Designing a minibinder against ADP-ribosylation/crystallin J1

Proline is the signature residue of this site on ADP-ribosylation/crystallin J1, a protein from Streptomycetaceae. Its ring offers a compact nonpolar surface, and its backbone nitrogen has no hydrogen to donate. Nothing here is measured: every structure and every effect on binding is a computed prediction.

Target sequence: MNPIVRIVEGRVLLPTGAWEVLPDVHRDIRGHDFYPPFPDLAGIPALGSTASVPPPARTLHIHYSIPAEQFDWYVAELDPATGQAFGWLRAGGPYGEWGDFILGELEAFVRTADGRHRGQPEAPQLIQRDTSFKAAPAALCLPAPTI

Starting binder, 73 residues: PSILQQILSNPDRVFLIEEDGYLYVIVYRDGKYIVLTIDLSDPDYNYEKYVLTKDEFLEFVKENIKEVWEESQ

Structure prediction before any mutation:
Amino acid sequence: MNPIVRIVEGRVLLPTGAWEVLPDVHRDIRGHDFYPPFPDLAGIPALGSTASVPPPARTLHIHYSIPAEQFDWYVAELDPATGQAFGWLRAGGPYGEWGDFILGELEAFVRTADGRHRGQPEAPQLIQRDTSFKAAPAALCLPAPTI
Amino acid sequence: PSILQQILSNPDRVFLIEEDGYLYVIVYRDGKYIVLTIDLSDPDYNYEKYVLTKDEFLEFVKENIKEVWEESQ
Repeated sequence: MNPIVRIVEGRVLLPTGAWEVLPDVHRDIRGHDFYPPFPDLAGIPALGSTASVPPPARTLHIHYSIPAEQFDWYVAELDPATGQAFGWLRAGGPYGEWGDFILGELEAFVRTADGRHRGQPEAPQLIQRDTSFKAAPAALCLPAPTI
Repeated sequence: PSILQQILSNPDRVFLIEEDGYLYVIVYRDGKYIVLTIDLSDPDYNYEKYVLTKDEFLEFVKENIKEVWEESQ
């Protein structure tokens, strides 16, 4: 029996009911899709499934960042139903850690400049997906610490 | 198909091969085979990286990942 695909409010509801594309709330400002295509999402290992893999050998599938900042999130494992991820992240410094994060929170993240602009909309600072990123072992793609 | 044939036919995939206490991580990028070798008994998981042409990669497998090589013969 062939599945029926529906589009509901910017989501793809598979006929099996298994997977939906999360809303991309800032897509117009970001200028690219926050989420990679569904086949790439579907290929990301489940939460906990790389626990026995040495950290340098873990495949990283998505790179998110705040450009020109030391804010980086690399996704190793994903639950697409909840957007819960495990991977490598750093938040404003040269050192990162393996840890958990939620893609929907990255999608919604907005940082604005100090509110001193009058009569002008502020340009929001958004987390961007590195659209040229190809899945690679952590040893080959994680930023080297400067210290 | 053999593991080696799968590697050669799927340049966009990352392969993890465990043999004789080593983990070999194989990826193809920019016309080269990149191989990370990790001694699984090393508690720090230090690794060595090799950047190989196709011919060098085949020789690497023949010399170091012998069960994979033998399967492909």

The site joins two stretches of the target, V53 to T59 and K134 to L140, each part loop and part helix. Each trial modifies the running best, initially the starting binder. Changed residues always belong to the binder, and the residues they touch belong to the target.

Trial 1. We begin with V25->W and Y45->F. V25, on strand 2, rests against A57 and P137, while loop residue Y45 covers P54, P55 and P56. For binding to the target, the pair is predicted to be strongly detrimental. No reliable pose emerges. Tryptophan may be too large for the valine's place, though the lost tyrosine hydroxyl could also matter.

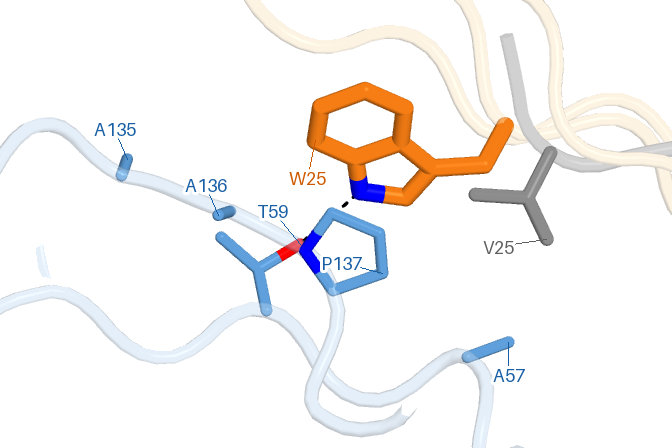
V25->W near A57 and P137, with the old side chain gray, the new one orange and target residues blue. Here and below, any dashes link polar atoms that lie close in one sampled model; the text counts only contacts that most of the models share.

Trial 2. Next come I38->Y on strand 3 and Y47->D in a loop. I38 touches P54; Y47 lies against P56 and A139. If the binder undergoes both changes, its complex is expected to form far less readily. The binder finds no convincing placement, perhaps because aspartate puts charge where a ring covered nonpolar surface.

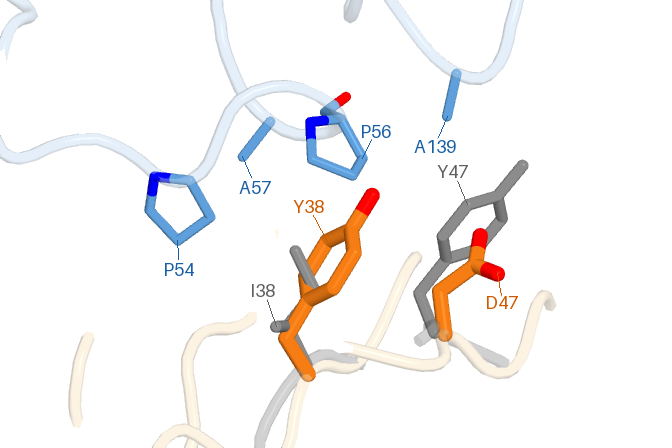
I38->Y and Y47->D on the earlier pose, near P54, P56, A57 and A139.

Trial 3. R29->I removes a strand 2 hydrogen bond to the backbone of A135, and Y47->W enlarges the ring on P56 and A139. With these changes, the modelled association seems to deteriorate sharply. The pose is uncertain. Isoleucine's side chain cannot hydrogen-bond, and tryptophan may fit poorly despite being aromatic.

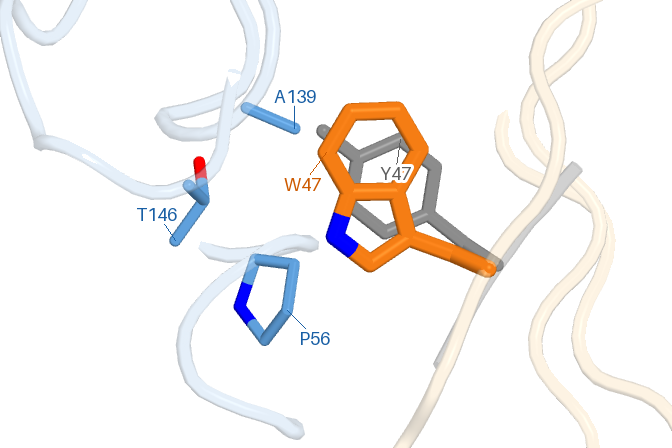
Y47->W beside P56, A139 and T146.

Trial 4. L23->M, on strand 2, and I38->Y replace two residues that contact P54. The combination is predicted to be very harmful to binding, leaving no dependable pose. Tyrosine at 38 has now appeared in two large losses, which suggests crowding without isolating it.

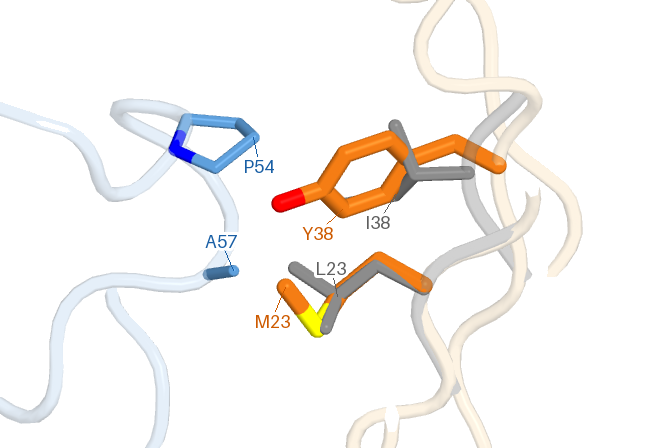
L23->M and I38->Y on the earlier pose, near P54 and A57.

Trial 5. V14->E alters a loop contact with P137, and R29->Y replaces the arginine bonded to A135. The complex is expected to form much less readily. No clear arrangement is found; a carboxylate plausibly makes a poor neighbor for the proline ring.

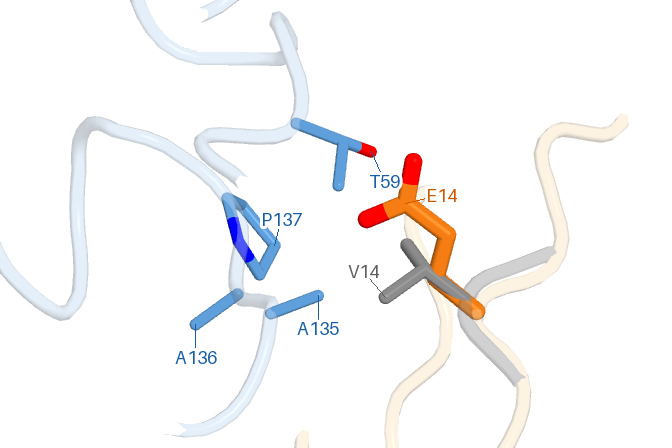
V14->E on the earlier pose, near T59, A135 and P137.

Trial 6. V14->M revisits the P137 contact, alongside L40->V at a loop position that only grazes P54. Predicted association falls steeply, and the placement is unresolved. Both changes stay nonpolar, so shape may be responsible: methionine, for instance, lacks valine's rigid branching.

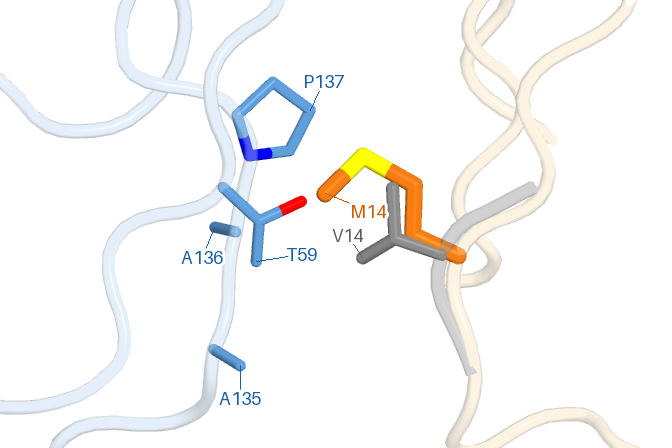
V14->M on the earlier pose, near T59, A136 and P137.

Trial 7. L16->E affects a strand 1 residue that brushes V53 and A57, while Y45->R replaces the ring over P54, P55 and P56. For predicted binding, this is highly detrimental. There is no trustworthy pose, probably because two charges arrive beside a surface with no charged side chains to pair with.

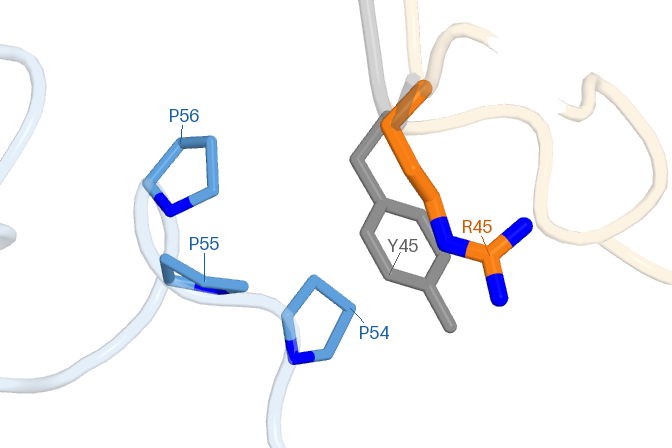
Y45->R on the earlier pose, beside P54, P55 and P56.

Trial 8. I34->T changes a strand 3 contact with L140, and Y47->R changes the contact with P56 and A139. The complex should form far less readily, according to the prediction, and its geometry stays unsettled. Both replacements are more polar and likely cover these nonpolar residues poorly.

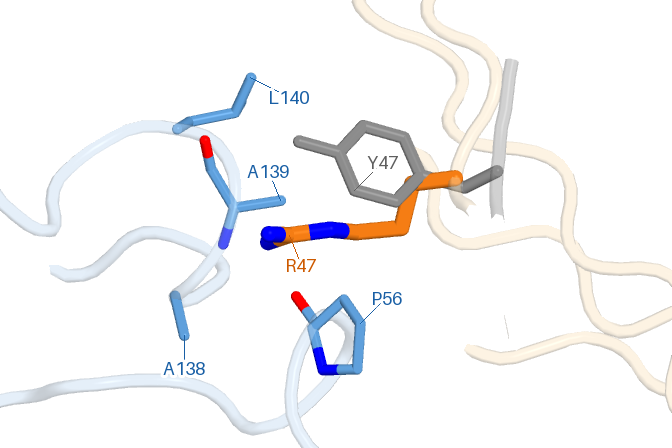
Y47->R on the earlier pose, near P56, A139 and L140.

Trial 9. V27->L adds a carbon on strand 2 against P137, and I38->V removes one against P54. The computed association deteriorates greatly, with no credible pose. The original contacts do not explain so large a response to such conservative changes.

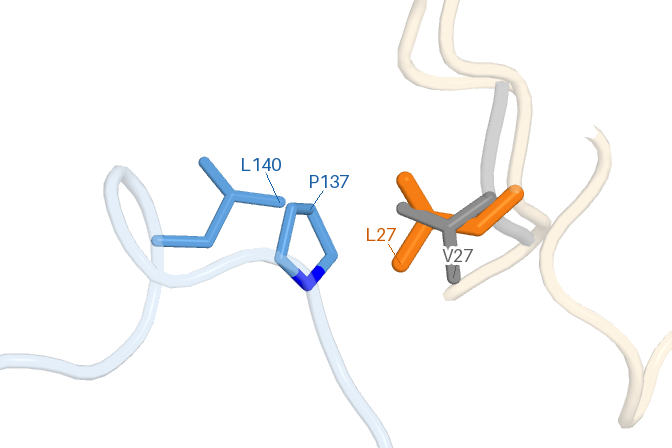
V27->L beside P137 and L140.

Trial 10. I34->F on strand 3 and K49->I on strand 4 replace two residues lying against L140. For binding, the pair is predicted to be beneficial. F34 keeps the L140 contact, I49 reaches both A139 and L140, and binder L36 gains A57 and A139. An aromatic ring and an uncharged branched chain probably enclose the leucine better, though their shares cannot be separated. This becomes the running best.

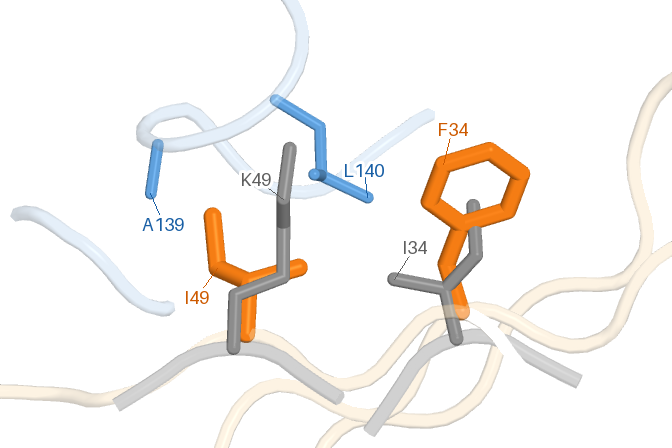
I34->F and K49->I around A139 and L140.

Trial 11. L16->F enlarges a residue skimming V53, A57 and T59, and Y45->F removes the hydroxyl from a ring now on P54 and P55. The complex is expected to form much less readily. F16 meets A57, F45 spans P54 to P56, and binder V27 gains L140, but binder V25 loses A57 and L40 loses P54. F16 may displace its neighbors; alternatively the hydroxyl matters, since trial 1 also removed it.

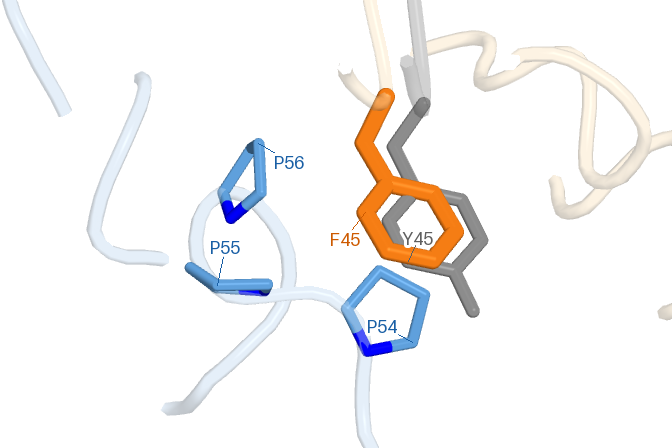
Y45->F against P54, P55 and P56.

Trial 12. L16->Q comes with R29->H. In the running best, L16 lightly touches V53, A57 and T59, and R29 just reaches A136. Modelled association worsens severely. Q16 only skims A57, H29 makes no lasting contact, and binder L40 loses P54, although V27 gains L140. Even marginal residues may help seat the binder.

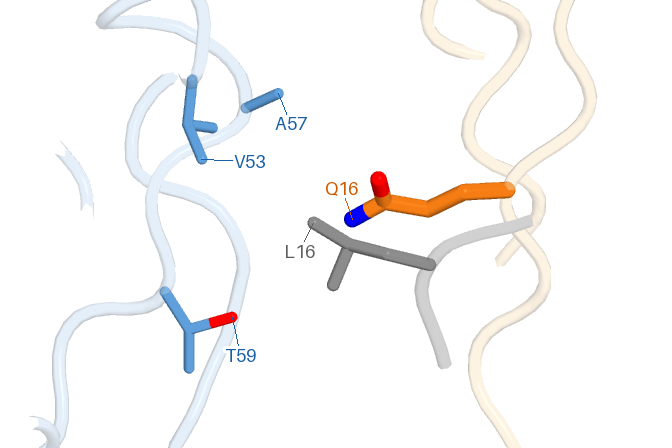
L16->Q near V53, A57 and T59.

Trial 13. V25->K replaces the valine on A57 and P137, and L40->Y the leucine now resting on P54. The predicted effect on binding is strongly detrimental, and no firm pose results. Lysine would bring both length and charge into what appears to be a tight nonpolar space.

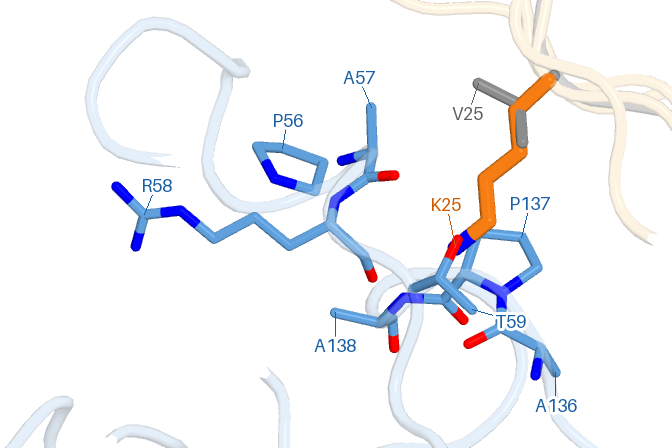
V25->K on the earlier pose, near A57, R58 and P137.

Trial 14. V14->A and F34->A trim residues that contact T59 and A135, and L140, respectively. The complex is predicted to form less readily. A14 touches P137 instead, and A34 still reaches L140. Binder L36 and I38 gain P56 and V27 gains L140, while L36 loses A57 and L40 loses P54. The alanines probably bury too little surface for this rearrangement to compensate.

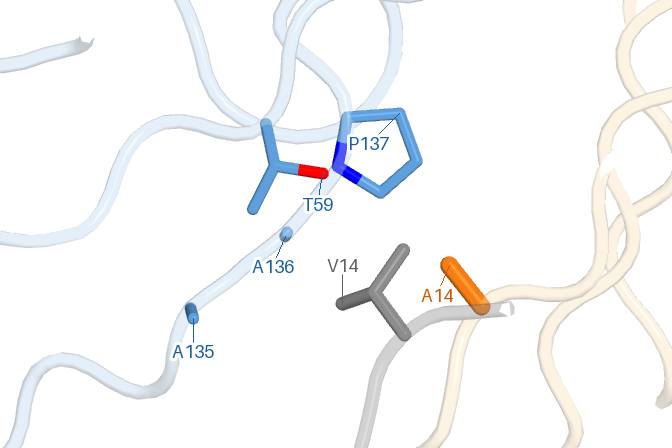
V14->A near T59, A135 and P137.

Trial 15. E67->D and S72->A both lie on helix 3, without any steady target contact. With them, the computed association seems to improve. Neither new residue holds a contact either, but binder D12 now lies against K134. Any effect is presumably indirect, and the contacts do not establish its cause. Both changes enter the running best.

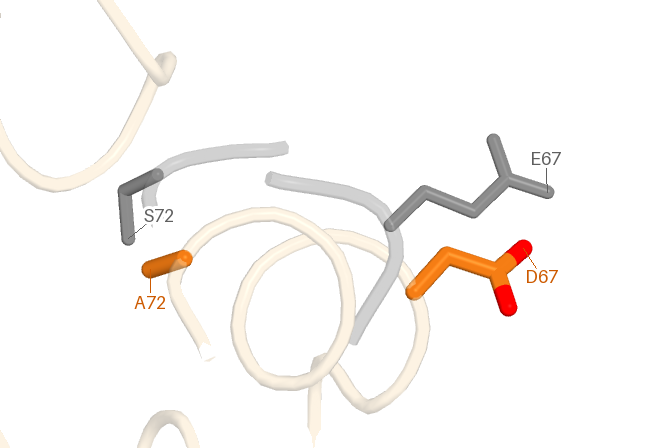
E67->D and S72->A, with no target residue close enough to draw.

Trial 16. V14->I enlarges a residue now touching T59 and P137, while V25->A shrinks one on A57 and P137. Together they are predicted to benefit binding. I14 contacts T59, A135, A136 and P137; A25 keeps only P137, and binder D12 no longer presses on K134. Adding bulk on one side of P137 and relieving it on another may improve the fit, but neither change is tested alone. Both are carried forward.

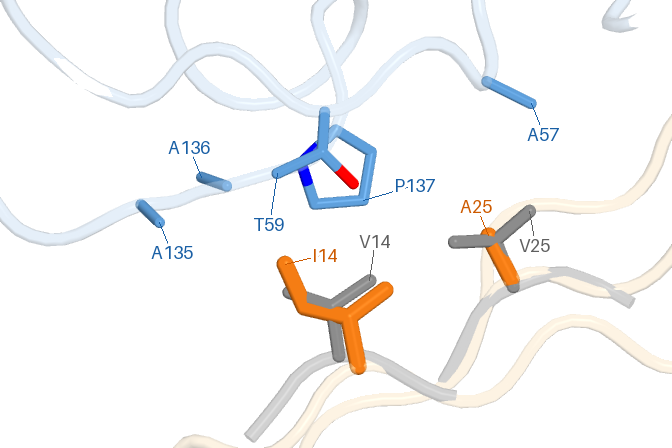
V14->I and V25->A among A57, T59, A135, A136 and P137.

Trial 17. I38->T replaces an isoleucine now on P56 and A57, and Y45->R the tyrosine across P54, P55 and P56. The complex is expected to form far less readily, and no stable placement is identified. Polar groups likely substitute poorly for nonpolar cover on these prolines.

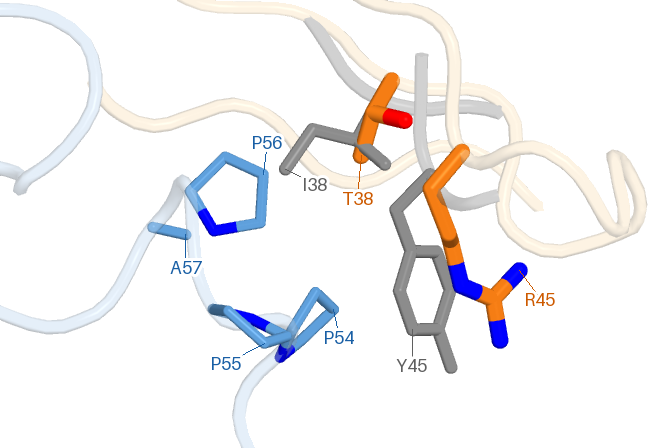
I38->T and Y45->R on the earlier pose, along P54 to A57.

Trial 18. A25->L adds bulk at P137, and I38->K puts a charge by P56 and A57. Predicted association deteriorates drastically, with no reliable pose. Leucine may overfill its space, as suspected for tryptophan and lysine at 25, while K38 may be buried without a partner.

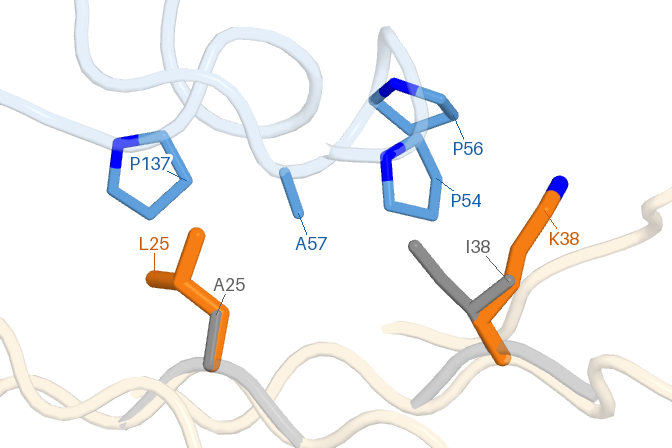
A25->L and I38->K on the earlier pose, near P56, A57 and P137.

The overall best is the design from trial 16, carrying V14->I, V25->A, I34->F, K49->I, E67->D and S72->A. It is predicted to bind far better than the starting binder, with a confidently modelled interface.

Final sequence: PSILQQILSNPDRIFLIEEDGYLYAIVYRDGKYFVLTIDLSDPDYNYEIYVLTKDEFLEFVKENIKDVWEEAQ

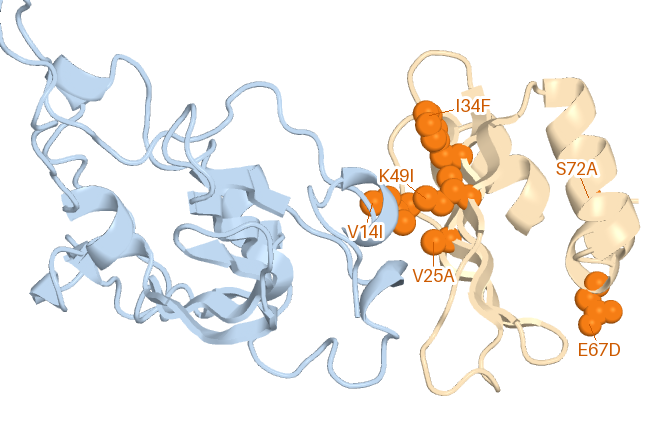
The final complex, target pale blue and binder pale orange, with side chains that differ from the start as orange spheres.

For this target, the predictions favor closely fitted nonpolar cover. Binder L23, L36, I38, Y45 and Y47 cover the target's P54 to A57 stretch, with tyrosine rings against the prolines. Target P137 suits a branched I14 beside a small A25, while A139 and L140 suit an aromatic F34 and an aliphatic I49, supported by L36 and Y47. Polar contacts lie at the edge: in the final model, binder D12 forms a salt bridge with K134, and R29 lies along K134 and hydrogen-bonds to the A135 backbone.

Because every trial pairs two changes, single-position rules remain inferences. Still, the predictions favor keeping L16, R29, I38, L40, Y45 and Y47, avoiding anything larger than valine at 25, and keeping new charges away from the prolines.